Student: The starting design is a 92-residue minibinder: SPAEKERRFDEAIRELEEFVEEVEAEDPAAAERVRRQEEEMAERGLPVDGAGAALQAAQVLLPPDPDPDPADAKEAFLRRVERFRERLRRRQ

Its target is a DUF2507 domain-containing protein from Salibacterium: MNDFNYSLLRETLLPALLGTDEPDILYWGGRRIAREYKKETIEEMQVFFREAGWGDLALTSEKRKEMEFEMPLAREEKHLDRHLEAGFLAEQMEHLKNTSAETMVTEKRKRVLFHVYWD

Computed backbone of the complex, before any changes:
Amino acid sequence: MNDFNYSLLRETLLPALLGTDEPDILYWGGRRIAREYKKETIEEMQVFFREAGWGDLALTSEKRKEMEFEMPLAREEKHLDRHLEAGFLAEQMEHLKNTSAETMVTEKRKRVLFHVYWD
Amino acid sequence: SPAEKERRFDEAIRELEEFVEEVEAEDPAAAERVRRQEEEMAERGLPVDGAGAALQAAQVLLPPDPDPDPADAKEAFLRRVERFRERLRRRQ
Repeated sequence: MNDFNYSLLRETLLPALLGTDEPDILYWGGRRIAREYKKETIEEMQVFFREAGWGDLALTSEKRKEMEFEMPLAREEKHLDRHLEAGFLAEQMEHLKNTSAETMVTEKRKRVLFHVYWD
Repeated sequence: SPAEKERRFDEAIRELEEFVEEVEAEDPAAAERVRRQEEEMAERGLPVDGAGAALQAAQVLLPPDPDPDPADAKEAFLRRVERFRERLRRRQ
């Protein structure tokens, strides 16, 4: 799937349907999508990100109760909301760890970081 | 509440599905792309109904080729989105 069509979906269509609450609704929507597409490994989540057109997800740090992922951003994508992806990761981590998890998003110039925490 | 946010997401997905159907009815090439996307998902054993499927269908509504003037394609798409939103408001 090419990045142009994904950008149109995320930049125009979803904001038009969701309004000013978009980031919050997208985060919980991402959790909803994760329940439809349960993954059993980090590699499977990475494949899903590529197939969904979300990006190239890389695991950069793993600790006892947290993980950090990063995803490169094309110049045209740096302003796109990423809470859909964040919610997906949180829910998948709840599945993998059998406990509550949340994801925080940090935007950098050329990358987005997902900081996933669980109890 | 988390449940309320998920319900609002699900409502947006239903609206997205209606939008996809409207584009399919007006553009046979888009309809073919959506059908082909559904066939690919089914071959991989993925759900062909639900939020993920709706998002995938929306991504193929425009052709994937590089357009020398992608701003025109974006503007036309935005106009279609606005017409759809106006129609939804009138349903109230």

How do they fit together?

Tutor: All the structures and outcomes here are computed, and none has been checked by experiment. The binder's first helix rests F9 among target I25, G29, R32, I33 and L84, with salt bridges nearby. Its third helix sets L55 against target L9 and L14. The following loop runs past target N2 and N5, and the fourth helix lies along target L8, T12, L13 and L17.

Student: What do the binder mutations E6K+P63A do?

Tutor: The modelled interface deteriorates sharply. In the first helix, E6 lies against target W28 and pairs with target R35, whereas lysine only grazes R35. Repulsion from the target's arginines is a plausible cause, though the loop mutation P63A, which keeps a faint contact with target N5, may contribute.

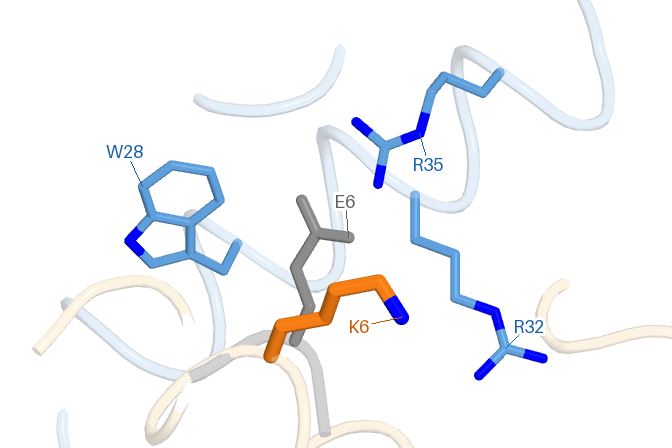
E6K beside target W28, R32 and R35, with the old side chain gray, the new one orange and target residues blue. Dashes in these pictures mark polar contacts in a single prediction; the description keeps to bonds found in a majority of the models.

Student: How does A51Y+F84R fare?

Tutor: It scores below the start. The third-helix tyrosine adds a hydrogen bond to target R32 and packing against target I33, but the fourth-helix arginine gives up phenylalanine's contact with target L17. That hydrophobic loss may outweigh the gain.

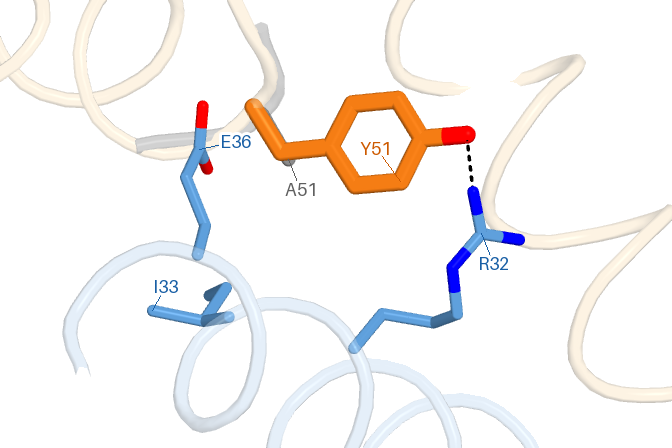
A51Y with target R32, I33 and E36.

Student: And L55N+R85T?

Tutor: This variant also falls below the start. Asparagine loses leucine's packing against target L9 and L14, and a polar amide probably suits that greasy patch poorly. In the fourth helix, threonine still touches target A16 but lacks arginine's hydrogen bond to its backbone.

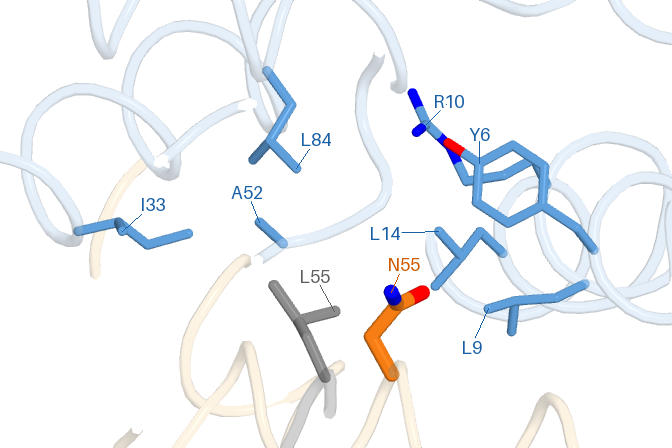
L55N with target residues including L9, L14 and I33.

Student: What about V60I+P64M?

Tutor: The modelled interface deteriorates. V60, in the third helix, only brushes target N5, while P64 in the loop makes a backbone hydrogen bond to target N2. Neither replacement finds a steady partner, so the extra bulk seems to buy nothing.

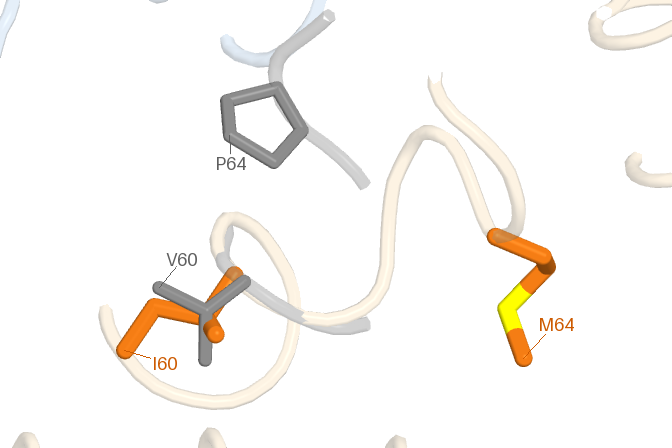
P64M and V60I, with the old binder laid onto the new pose.

Student: What happens with L55I+A58S?

Tutor: It scores level with the start and is not kept. Isoleucine touches target L9 and I33 lightly, and serine on the same helix stays marginal, like the alanine before it. Keeping a leucine-sized hydrophobe at binder position 55 may be enough, even with looser packing.

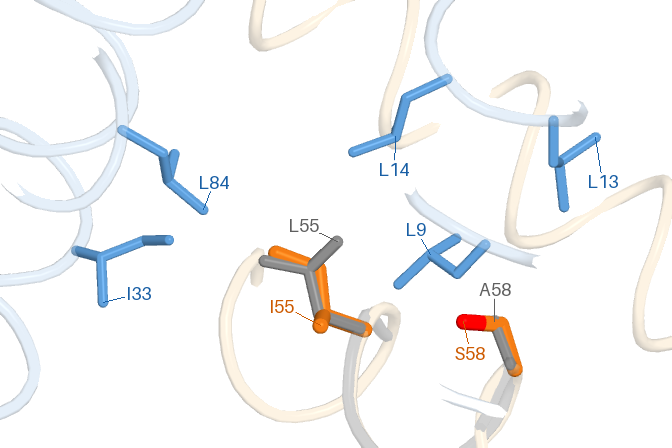
L55I and A58S with target L9, L13, L14, I33 and L84.

Student: And F9R+F19L?

Tutor: It scores far below the start, and the binder can no longer be placed reliably. Arginine probably puts a charge into the largely hydrophobic site that F9 fills. F19, further along the first helix, normally meets target L13, so its replacement could matter too.

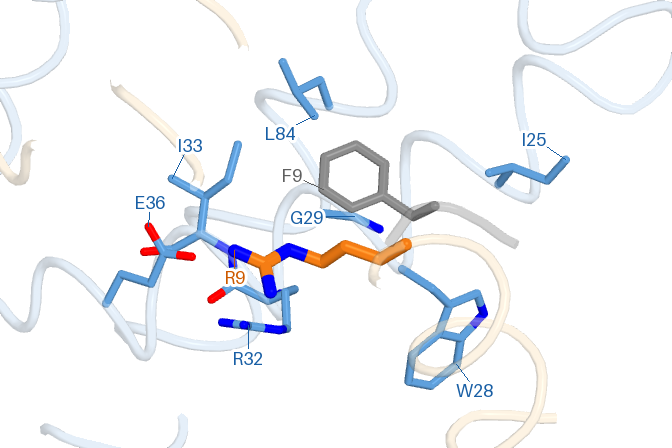
F9R laid onto the earlier pose, with target residues including I25, G29, I33 and L84.

Student: What does E6N+G50N do?

Tutor: The modelled interface deteriorates. In the binder's loop, N50 gains hydrogen bonds to target E36 and Y37. However, binder N6 lacks the salt bridge to target R35, and binder F9 slips off target I33 and L84. The new polar contacts may not repay that disturbed packing.

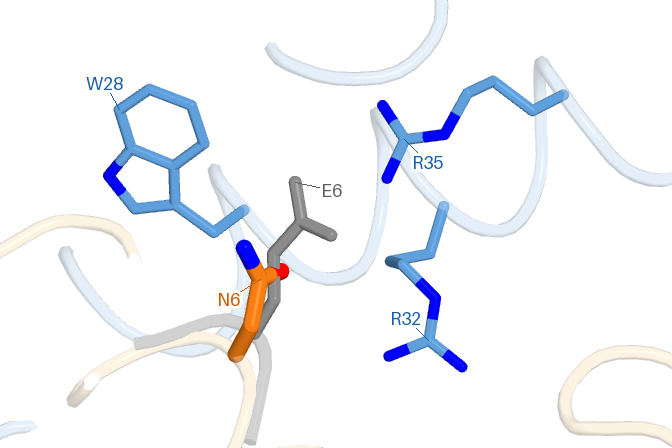
E6N with target W28, R32 and R35.

Student: How about D10A+L78F?

Tutor: The prediction is essentially unchanged, so the start remains the best design so far. Alanine removes a first-helix salt bridge to target R32, suggesting that it is dispensable. Phenylalanine in the fourth helix meets target T12, as leucine does.

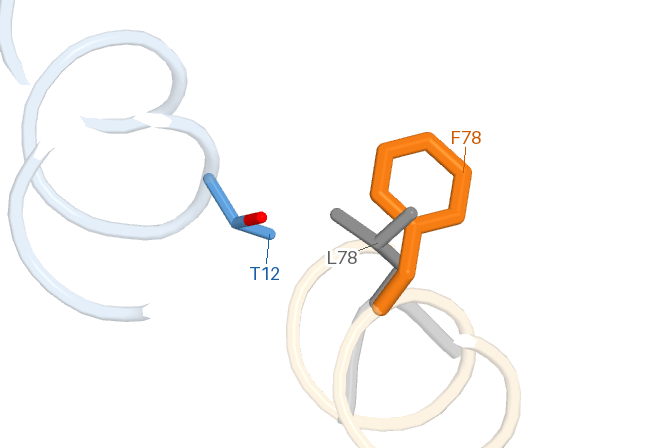
L78F with target T12.

Student: And P64N+L78Q?

Tutor: The modelled interface improves, and both mutations carry forward. The loop trades proline's backbone hydrogen bond to target N2 for asparagine's hydrogen bond to target N5, while glutamine keeps the contact with target T12. Amides may suit these polar neighbours, but neither mutation can take the credit alone.

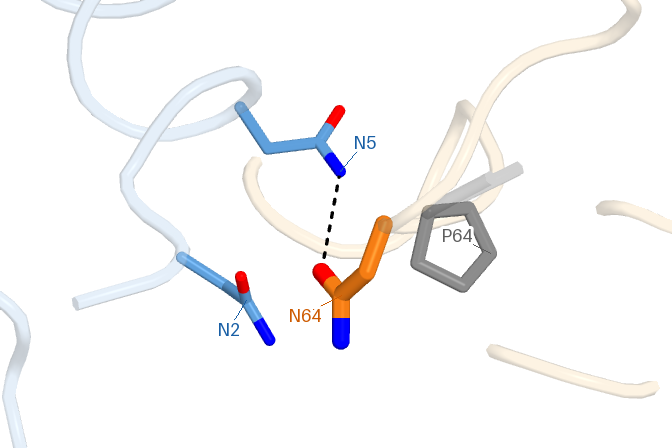
P64N with target N2 and N5.

Student: On that background, what does E6R+G50P do?

Tutor: It scores far below the best design so far, with no dependable pose. Arginine replaces a glutamate that contacts target W28, R32 and R35, again suggesting charge repulsion. Proline could also strain the loop where glycine sits near target E36.

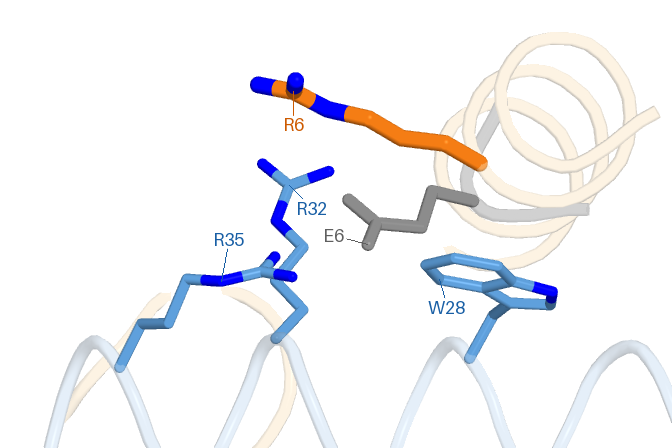
E6R with target W28, R32 and R35.

Student: What about L55Y+L62E?

Tutor: The modelled interface deteriorates badly. The binder shifts, and tyrosine meets target M1 and A52 instead of L9, L14 and I33, perhaps because the ring is too large for leucine's place. In the loop, glutamate loses leucine's packing against target L8 and its backbone hydrogen bond to target N5.

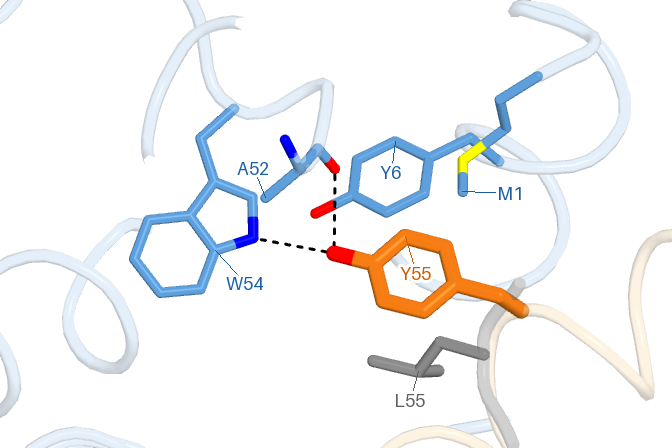
L55Y with target M1, Y6, A52 and W54, the old binder laid onto the new pose.

Student: And L55A+Q78M?

Tutor: This variant lands far below the best design so far. Alanine scarcely reaches target L9 and loses target L14 and I33, while methionine keeps the contact with target T12. An underfilled hydrophobic patch is the likelier explanation.

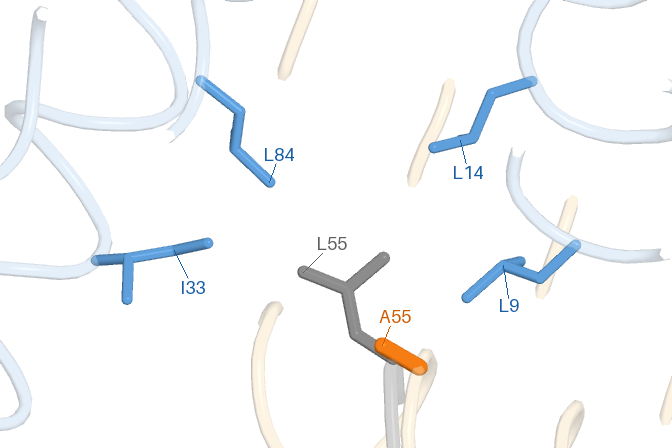
L55A with target L9, L14, I33 and L84.

Student: How does P2D+Q78L compare?

Tutor: It scores below the best design so far. Aspartate at the start of the first helix still meets target W28, and the restored leucine still meets target T12. Elsewhere, binder L55 loses target I33 and binder F77 loses target T12, but the contacts do not reveal which mutation is responsible.

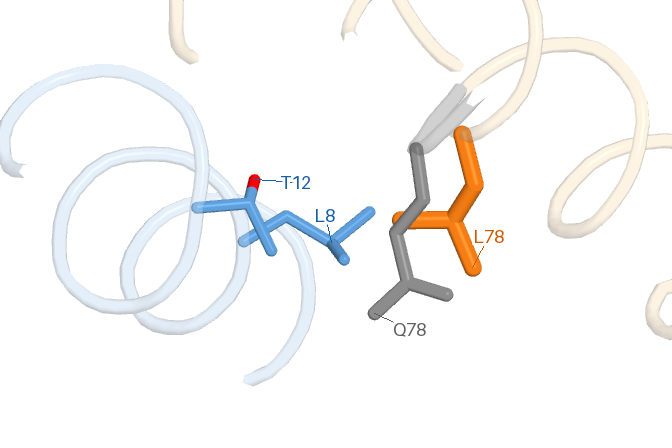
Q78L with target L8 and T12.

Student: What comes of A51E+F77W?

Tutor: The modelled interface deteriorates. Glutamate gains a salt bridge to target R32 but sits near the like charge of target E36. Tryptophan in the fourth helix hydrogen-bonds to target T12 but loses phenylalanine's contact with target L13. Binder L16 and L55 also lose packing, so the polar gains probably come at too high a price.

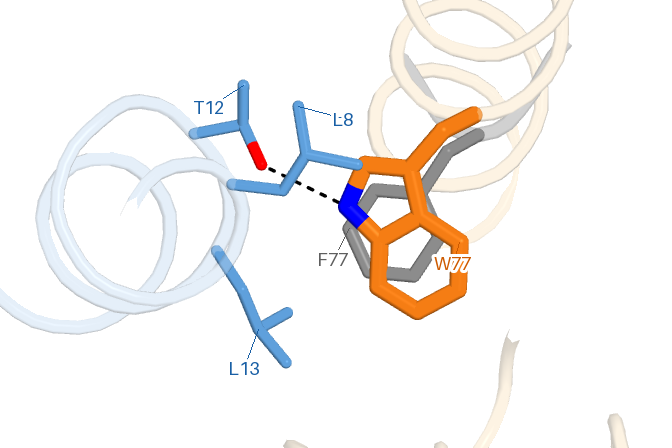
F77W with target L8, T12 and L13.

Student: And E6V+L62N?

Tutor: It scores above the best design so far, and both mutations are kept. Asparagine retains the backbone hydrogen bond to target N5, adds another hydrogen bond to it, and rests against target F4 instead of L8. Valine gives up the salt bridge to target R35, so that bridge appears inessential. Better anchoring of the loop may explain the gain, though no variant separates the two mutations.

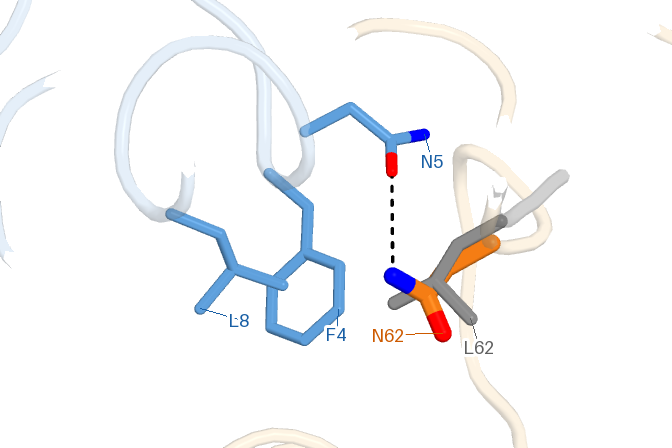
L62N with target F4, N5 and L8.

Student: What does L55K+V81G do?

Tutor: The modelled interface deteriorates severely, leaving no trustworthy pose. Lysine would bring a charge to target L9 and L14. Glycine removes the side chain that meets target T12 and L13, and may loosen the fourth helix as well.

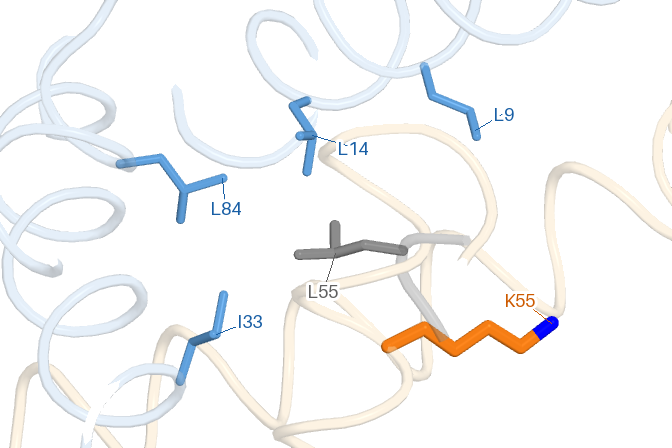
L55K with target L9, L14, I33 and L84.

Student: Which design is best overall?

Tutor: The one carrying E6V+L62N+P64N+L78Q, which scores above the start and has a confidently predicted interface: SPAEKVRRFDEAIRELEEFVEEVEAEDPAAAERVRRQEEEMAERGLPVDGAGAALQAAQVLNPNDPDPDPADAKEAFQRRVERFRERLRRRQ

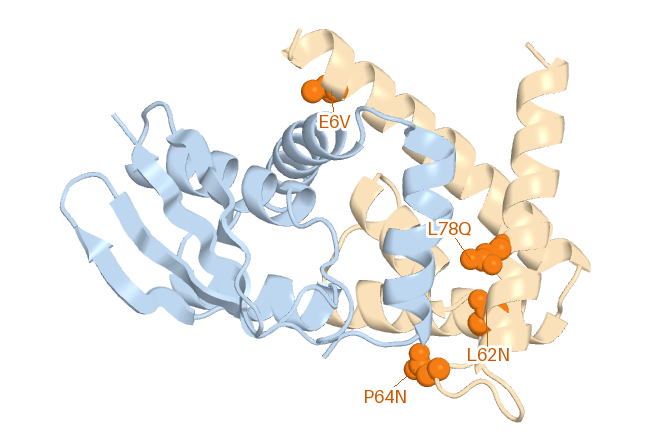
The final complex, with the target pale blue, the binder pale orange and the side chains from E6V+L62N+P64N+L78Q as orange spheres.

Student: So what does this target want from a binder?

Tutor: The mutations come in pairs, so lessons about single positions are inferences. The predictions favor a hydrophobic centre, with binder F9 against target I25, I33 and L84, binder L55 against target L9 and L14, and binder F77 and V81 along target T12 and L13. Binder position 55 seems to need leucine or isoleucine, since variants with a tiny, aromatic, polar or charged residue there all score lower.

Around that centre, they favor asparagines at binder positions 62 and 64, hydrogen-bonding to target N5, and accept glutamine at 78 beside target T12. They argue against positive charge at binder position 6, near target R32 and R35, and against gaining polar contacts at the expense of the central hydrophobic packing.